# Mutating a minibinder against a bacterial four-helix bundle

The target is a bacterial four-helix bundle protein, or possibly one domain of it. The site is a mostly helical surface, with an acidic stretch on one side and, on the other, nonpolar side chains mixed with polar ones and lysines.

Target sequence: MRDEVDKDEGGGVRDESEKDPSFPVSIPAEGKPRQDLRNRLKVYALRVLKLYDALPKRGAVHIITHQLARSGTSPLAHYREACRAKSNADFISKIEGGLQELDESDGWLELLVDGKYVPAKKLESLRAETNELISIFVTMVVNTKKRGKR

The starting binder has 92 residues and meets the site with helices 1 and 3.

Starting sequence: DEDEREYRLNRRYVNEAQALSDELRDELRALKENGAPDSALRRAARRYKRRLRAALKRTLGQVSPEALETIEKLYKRYDKRLDRLVEFFANQ

Every structure here is modeled and every statement about binding is a prediction from that modeling, not a measurement. Each design mutates the template, meaning the best binder so far, and is compared with it.

## Design 1: T70V

With T70V in helix 3, computed binding goes down. The threonine rests against target V138 and hydrogen-bonds to target K145. Valine is similar in size but lacks the hydroxyl, which may explain why the complex can no longer be placed reliably. The template keeps T70.

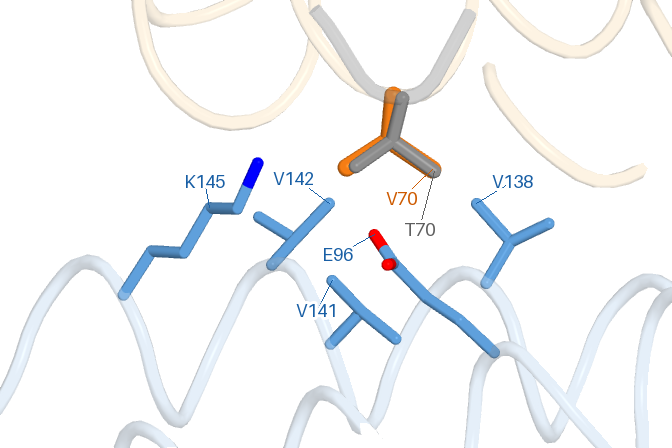
T70V near target V138 and K145, with the old side chain gray, the new one orange and target residues blue. Here and below, any dashes link polar atoms that lie close in one sampled model; the text goes by what most predictions agree on, which may be fewer bonds.

## Design 2: Q18S

Q18S, in helix 1, is predicted to improve binding. Glutamine simply lies against target N131, whereas serine hydrogen-bonds to it. The shorter side chain probably puts a polar group at a better distance. This design becomes the template.

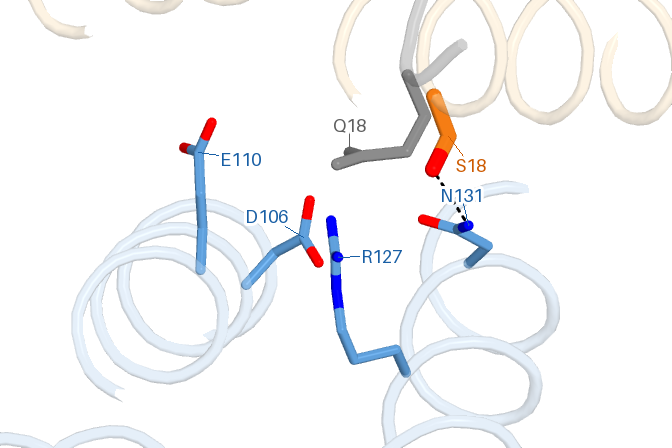
Q18S with target N131, E110 and R127.

## Design 3: R8K and R11I

Pairing R8K with R11I in helix 1 makes predicted affinity fall sharply. Binder R8 has no consistent contact, while R11 touches target S135 and forms a salt bridge with E132. Losing that charge is the likelier cause, but the mutations are not separated and the bound pose is uncertain. Both are dropped.

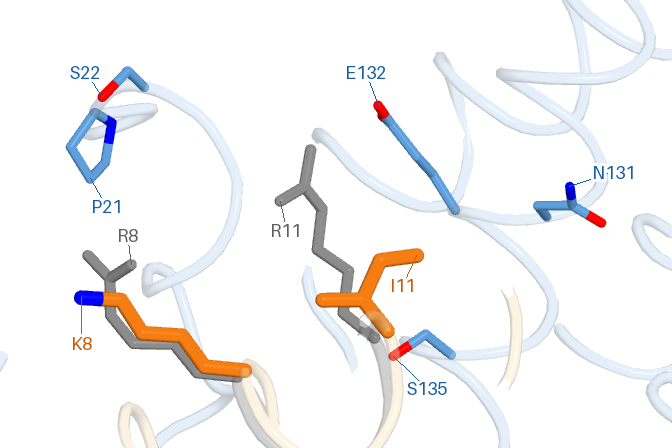
R8K and R11I near target E132 and S135.

## Design 4: E6V

The E6V design is predicted to bind much more weakly. This helix 1 glutamate lies against target V142 and pairs with K146. Valine cannot form that salt bridge, and no dependable pose emerges, suggesting that the charge matters. E6 stays.

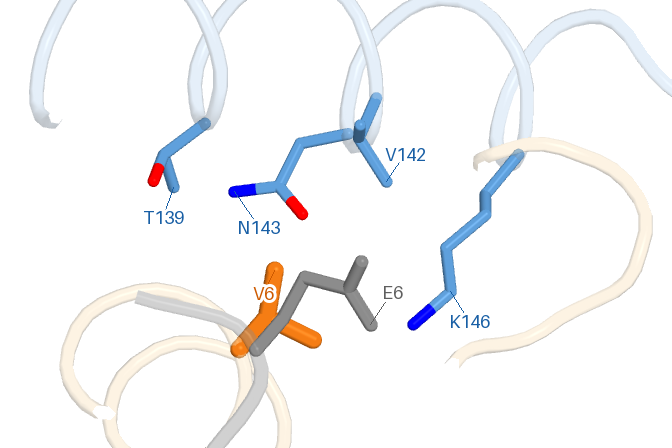
E6V near target V142 and K146.

## Design 5: I71Y and R81H

With I71Y and R81H in helix 3, computed binding drops steeply. Binder I71 only grazes target V138, but R81 forms salt bridges with target D103 and D106. Histidine is shorter and mostly neutral, and tyrosine adds bulk. Either could be responsible, and the model offers no reliable complex to inspect. Neither is kept.

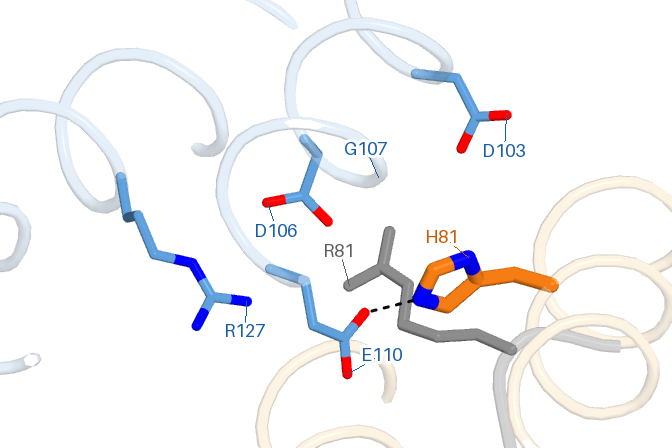
R81H among target D103, D106 and E110.

## Design 6: R29K and L85V

R29K in helix 1 and L85V in helix 3 leave predicted affinity about the same. In this template, R29 brushes target V113 and D114, and L85 brushes target E110 and D114. Neither replacement holds a contact, but there seems little to lose. The template is unchanged.

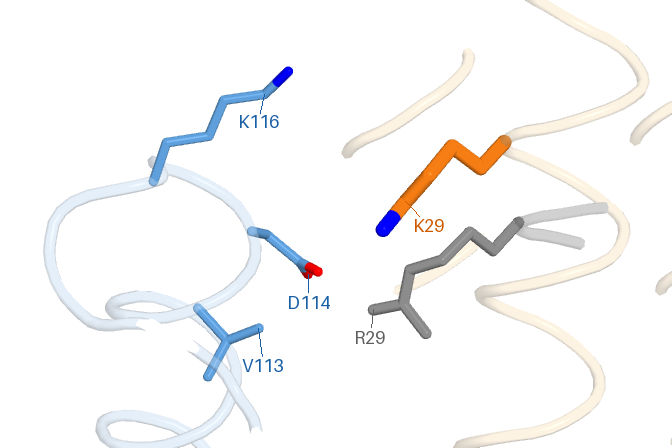
R29K near target V113, D114 and K116.

## Design 7: E66L

E66L, in helix 3, is predicted to impair binding. Glutamate sits against target K145, K146 and K149, and leucine still reaches the first two. A negative charge plausibly suits this lysine cluster better, even without a distinct salt bridge. E66 remains.

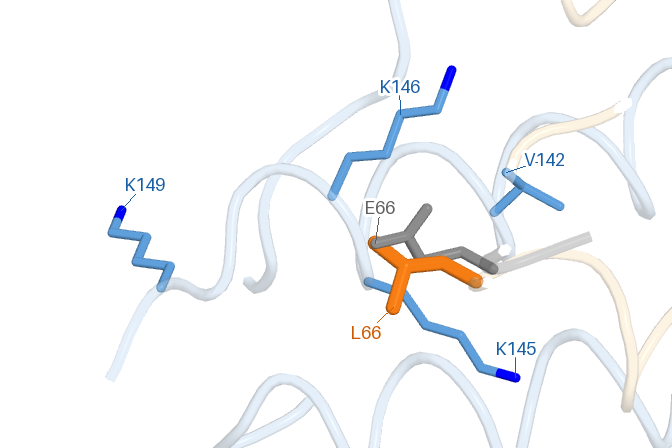
E66L with target K145, K146 and K149.

## Design 8: Y7E and L85G

Predicted affinity falls a long way with Y7E in helix 1 and L85G in helix 3. The tyrosine contacts target P24, S135, I136 and T139 and hydrogen-bonds to E132. Glutamate removes the ring and could repel that acid, while glycine may destabilize helix 3. The pose is unresolved and the two effects cannot be separated. Both mutations are discarded.

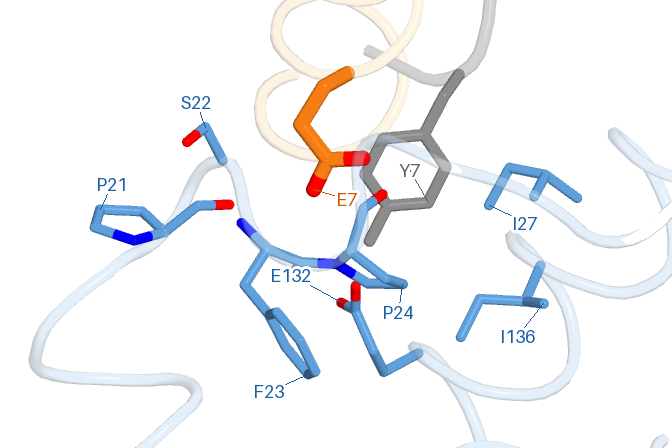
Y7E laid onto the earlier design's pose, near target P24, E132 and I136.

## Design 9: Y7F

With Y7F, computed binding goes up. Phenylalanine retains target S135, I136 and T139 as neighbors and exchanges P24 for I27. The hydrogen bond to target E132 goes, as does binder R11's packing against that residue. The ring therefore appears more useful than the hydroxyl at this partly nonpolar spot. F7 joins the template.

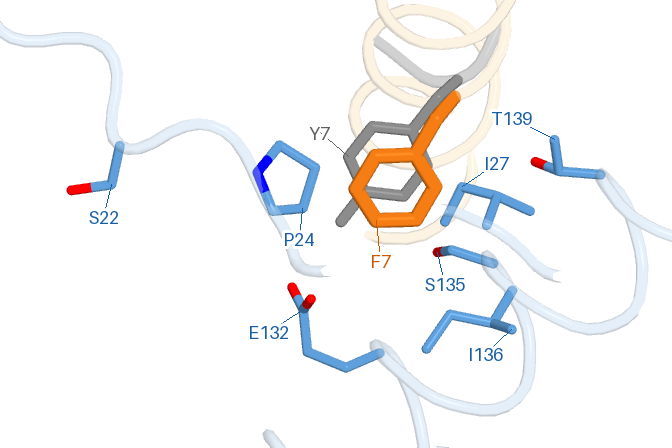
Y7F with target I27, S135, I136 and T139.

## Design 10: Y78R

The Y78R design is predicted to bind more tightly. This helix 3 tyrosine hardly reaches target I134, whereas arginine forms salt bridges with target D103 and D106, a likely source of the gain. Other contacts shift too: binder R77 loses its packing on target Q100 and D103, while binder L74, R25 and R29 pick up target D103, V113 and K116, respectively. R78 is carried forward.

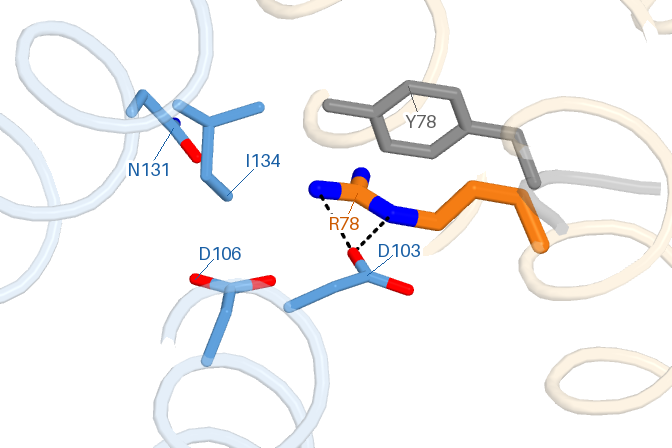
Y78R with target D103, D106 and I134.

## Design 11: R29L

R29L lowers predicted affinity. In the current template, R29 hydrogen-bonds to the backbone of target D114 and lies along K116, despite their like charges. Leucine cannot donate that bond and only skims K116. Binder E6 also loses touch with target V142, and new contacts from binder T70 and R78 apparently do not compensate. R29 is retained.

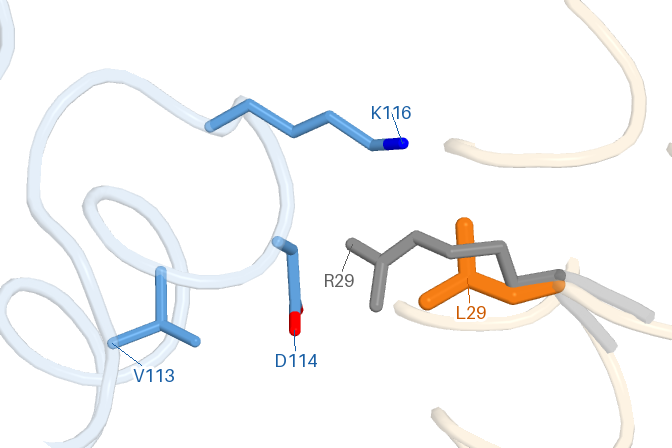
R29L near target D114 and K116.

## Design 12: E4W

Computed binding is essentially unchanged by E4W, near the start of helix 1. Glutamate touches target K19, while tryptophan makes only glancing contact with target E9 and G12. Binder D3 loses its contact with target V25. These peripheral interactions seem to count for little, and the template keeps E4.

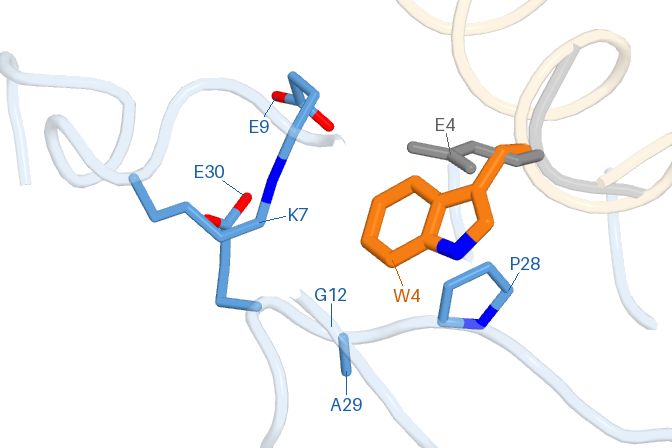
E4W near target E9 and G12, with the old binder laid onto the new pose.

## Design 13: N15E and R81S

N15E in helix 1 plus R81S in helix 3 is predicted to impair binding severely. Binder N15 scarcely meets target N131. R81, however, forms salt bridges with target D103 and D106, bonds to the D103 backbone and touches G107. Serine has neither its reach nor its charge, though the added glutamate could also contribute. The model finds no convincing pose, and both are dropped.

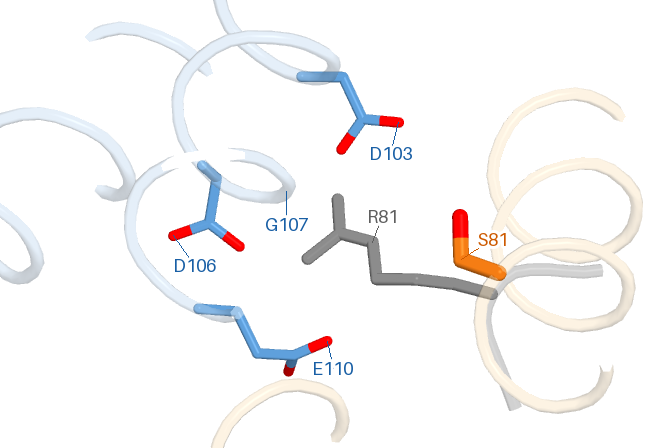
R81S laid onto the earlier design's pose, near target D103, D106 and G107.

## Design 14: R29F

With R29F, predicted affinity falls markedly. Phenylalanine lies against target K116 but, like leucine, gives up the bond to the D114 backbone, which may underlie both declines. Binder D3 and T70 gain contacts elsewhere, and the contacts do not explain why this loss is the larger one. R29 stays.

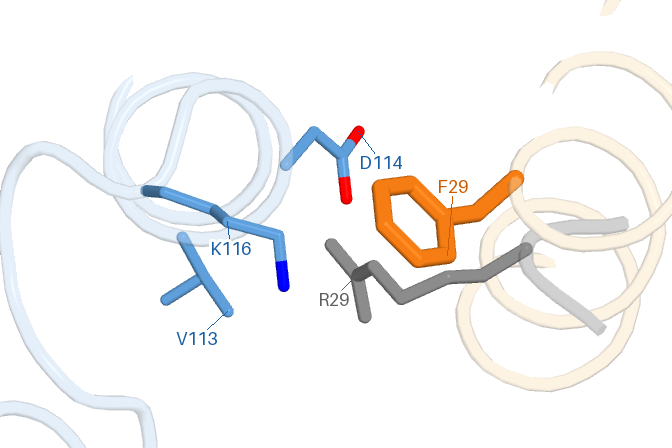
R29F near target D114 and K116.

## Design 15: D22Y

The D22Y design is predicted to bind far more weakly. This helix 1 aspartate forms a salt bridge with target R127, although it also sits near the like-charged E110. Tyrosine merely rests against R127, and binder R25 and R29 lose their packing on target V113 and K116. Both lost charge and added bulk may matter. D22 remains.

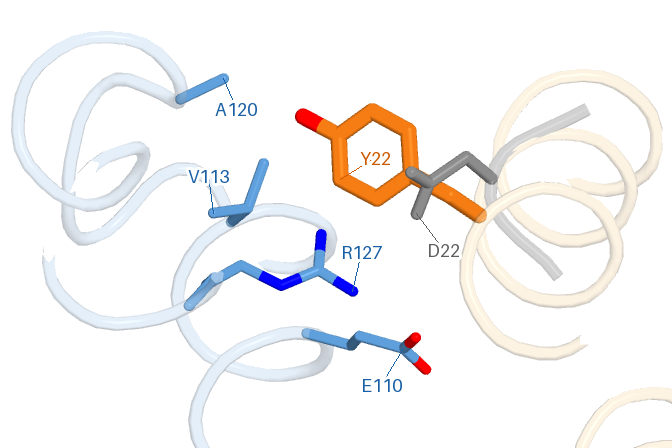
D22Y with target E110, V113 and R127.

## Design 16: N10Y and A36E

Computed binding goes up with N10Y in helix 1 and A36E in a loop. Asparagine touches target V138 and hydrogen-bonds to T139. Tyrosine trades that bond for packing across V138, T139 and V142, while binder E6 and F7 give up V142 and T139, respectively. Binder D3 gains a salt bridge with target K146. Position 36 has no stable contact either way, so the ring is the likelier contributor, but it is not tested alone. Both are kept.

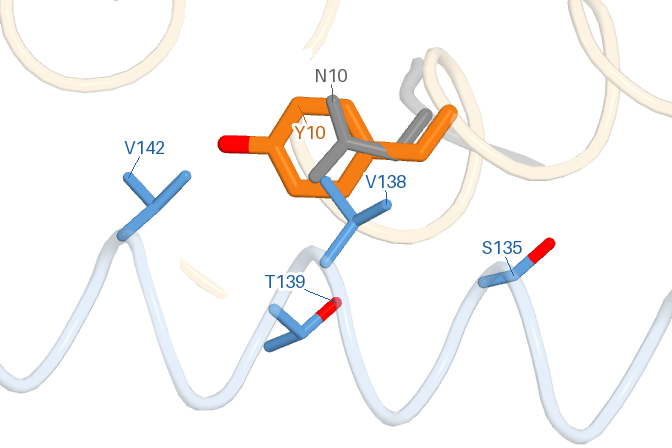
N10Y with target V138, T139 and V142.

## The final design

The best design carries Y7F, N10Y, Q18S, A36E and Y78R. It has a confidently modeled interface and is predicted to bind much more tightly than the starting binder.

Final sequence: DEDEREFRLYRRYVNEASALSDELRDELRALKENGEPDSALRRAARRYKRRLRAALKRTLGQVSPEALETIEKLYKRRDKRLDRLVEFFANQ

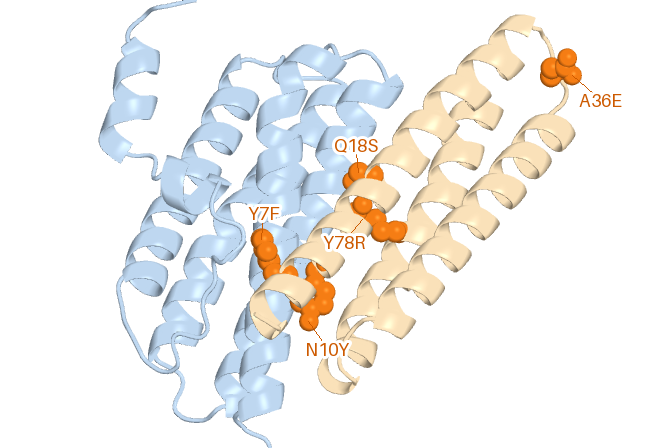
The final complex, with the target pale blue, the binder pale orange and side chains that differ from the start as orange spheres.

## What this target wants

Along binder helix 1, the predictions favor phenylalanine at 7 against target S135 and I136, and probably tyrosine at 10 over target V138, T139 and V142. A small hydrogen-bonding side chain at 18 suits target N131. On helix 3, threonine is preferred to valine at 70.

Elsewhere, they favor complementary charges: acids at binder 6 and 66 beside target K146 and K145, aspartate at 22 for target R127, and arginine at 78 for target D103 and D106. Arginine at 29 can reach the target D114 backbone. Binder R81 in the acidic patch and R11 beside target E132 also look worth keeping, although they are only changed in paired mutations.

The main thing to avoid is replacing a well-paired charged or hydrogen-bonding residue with a nonpolar one by default. That lowers predicted affinity at binder 6, 22, 29, 66 and 70. Aromatic rings appear most useful where the target offers nonpolar side chains to lie against.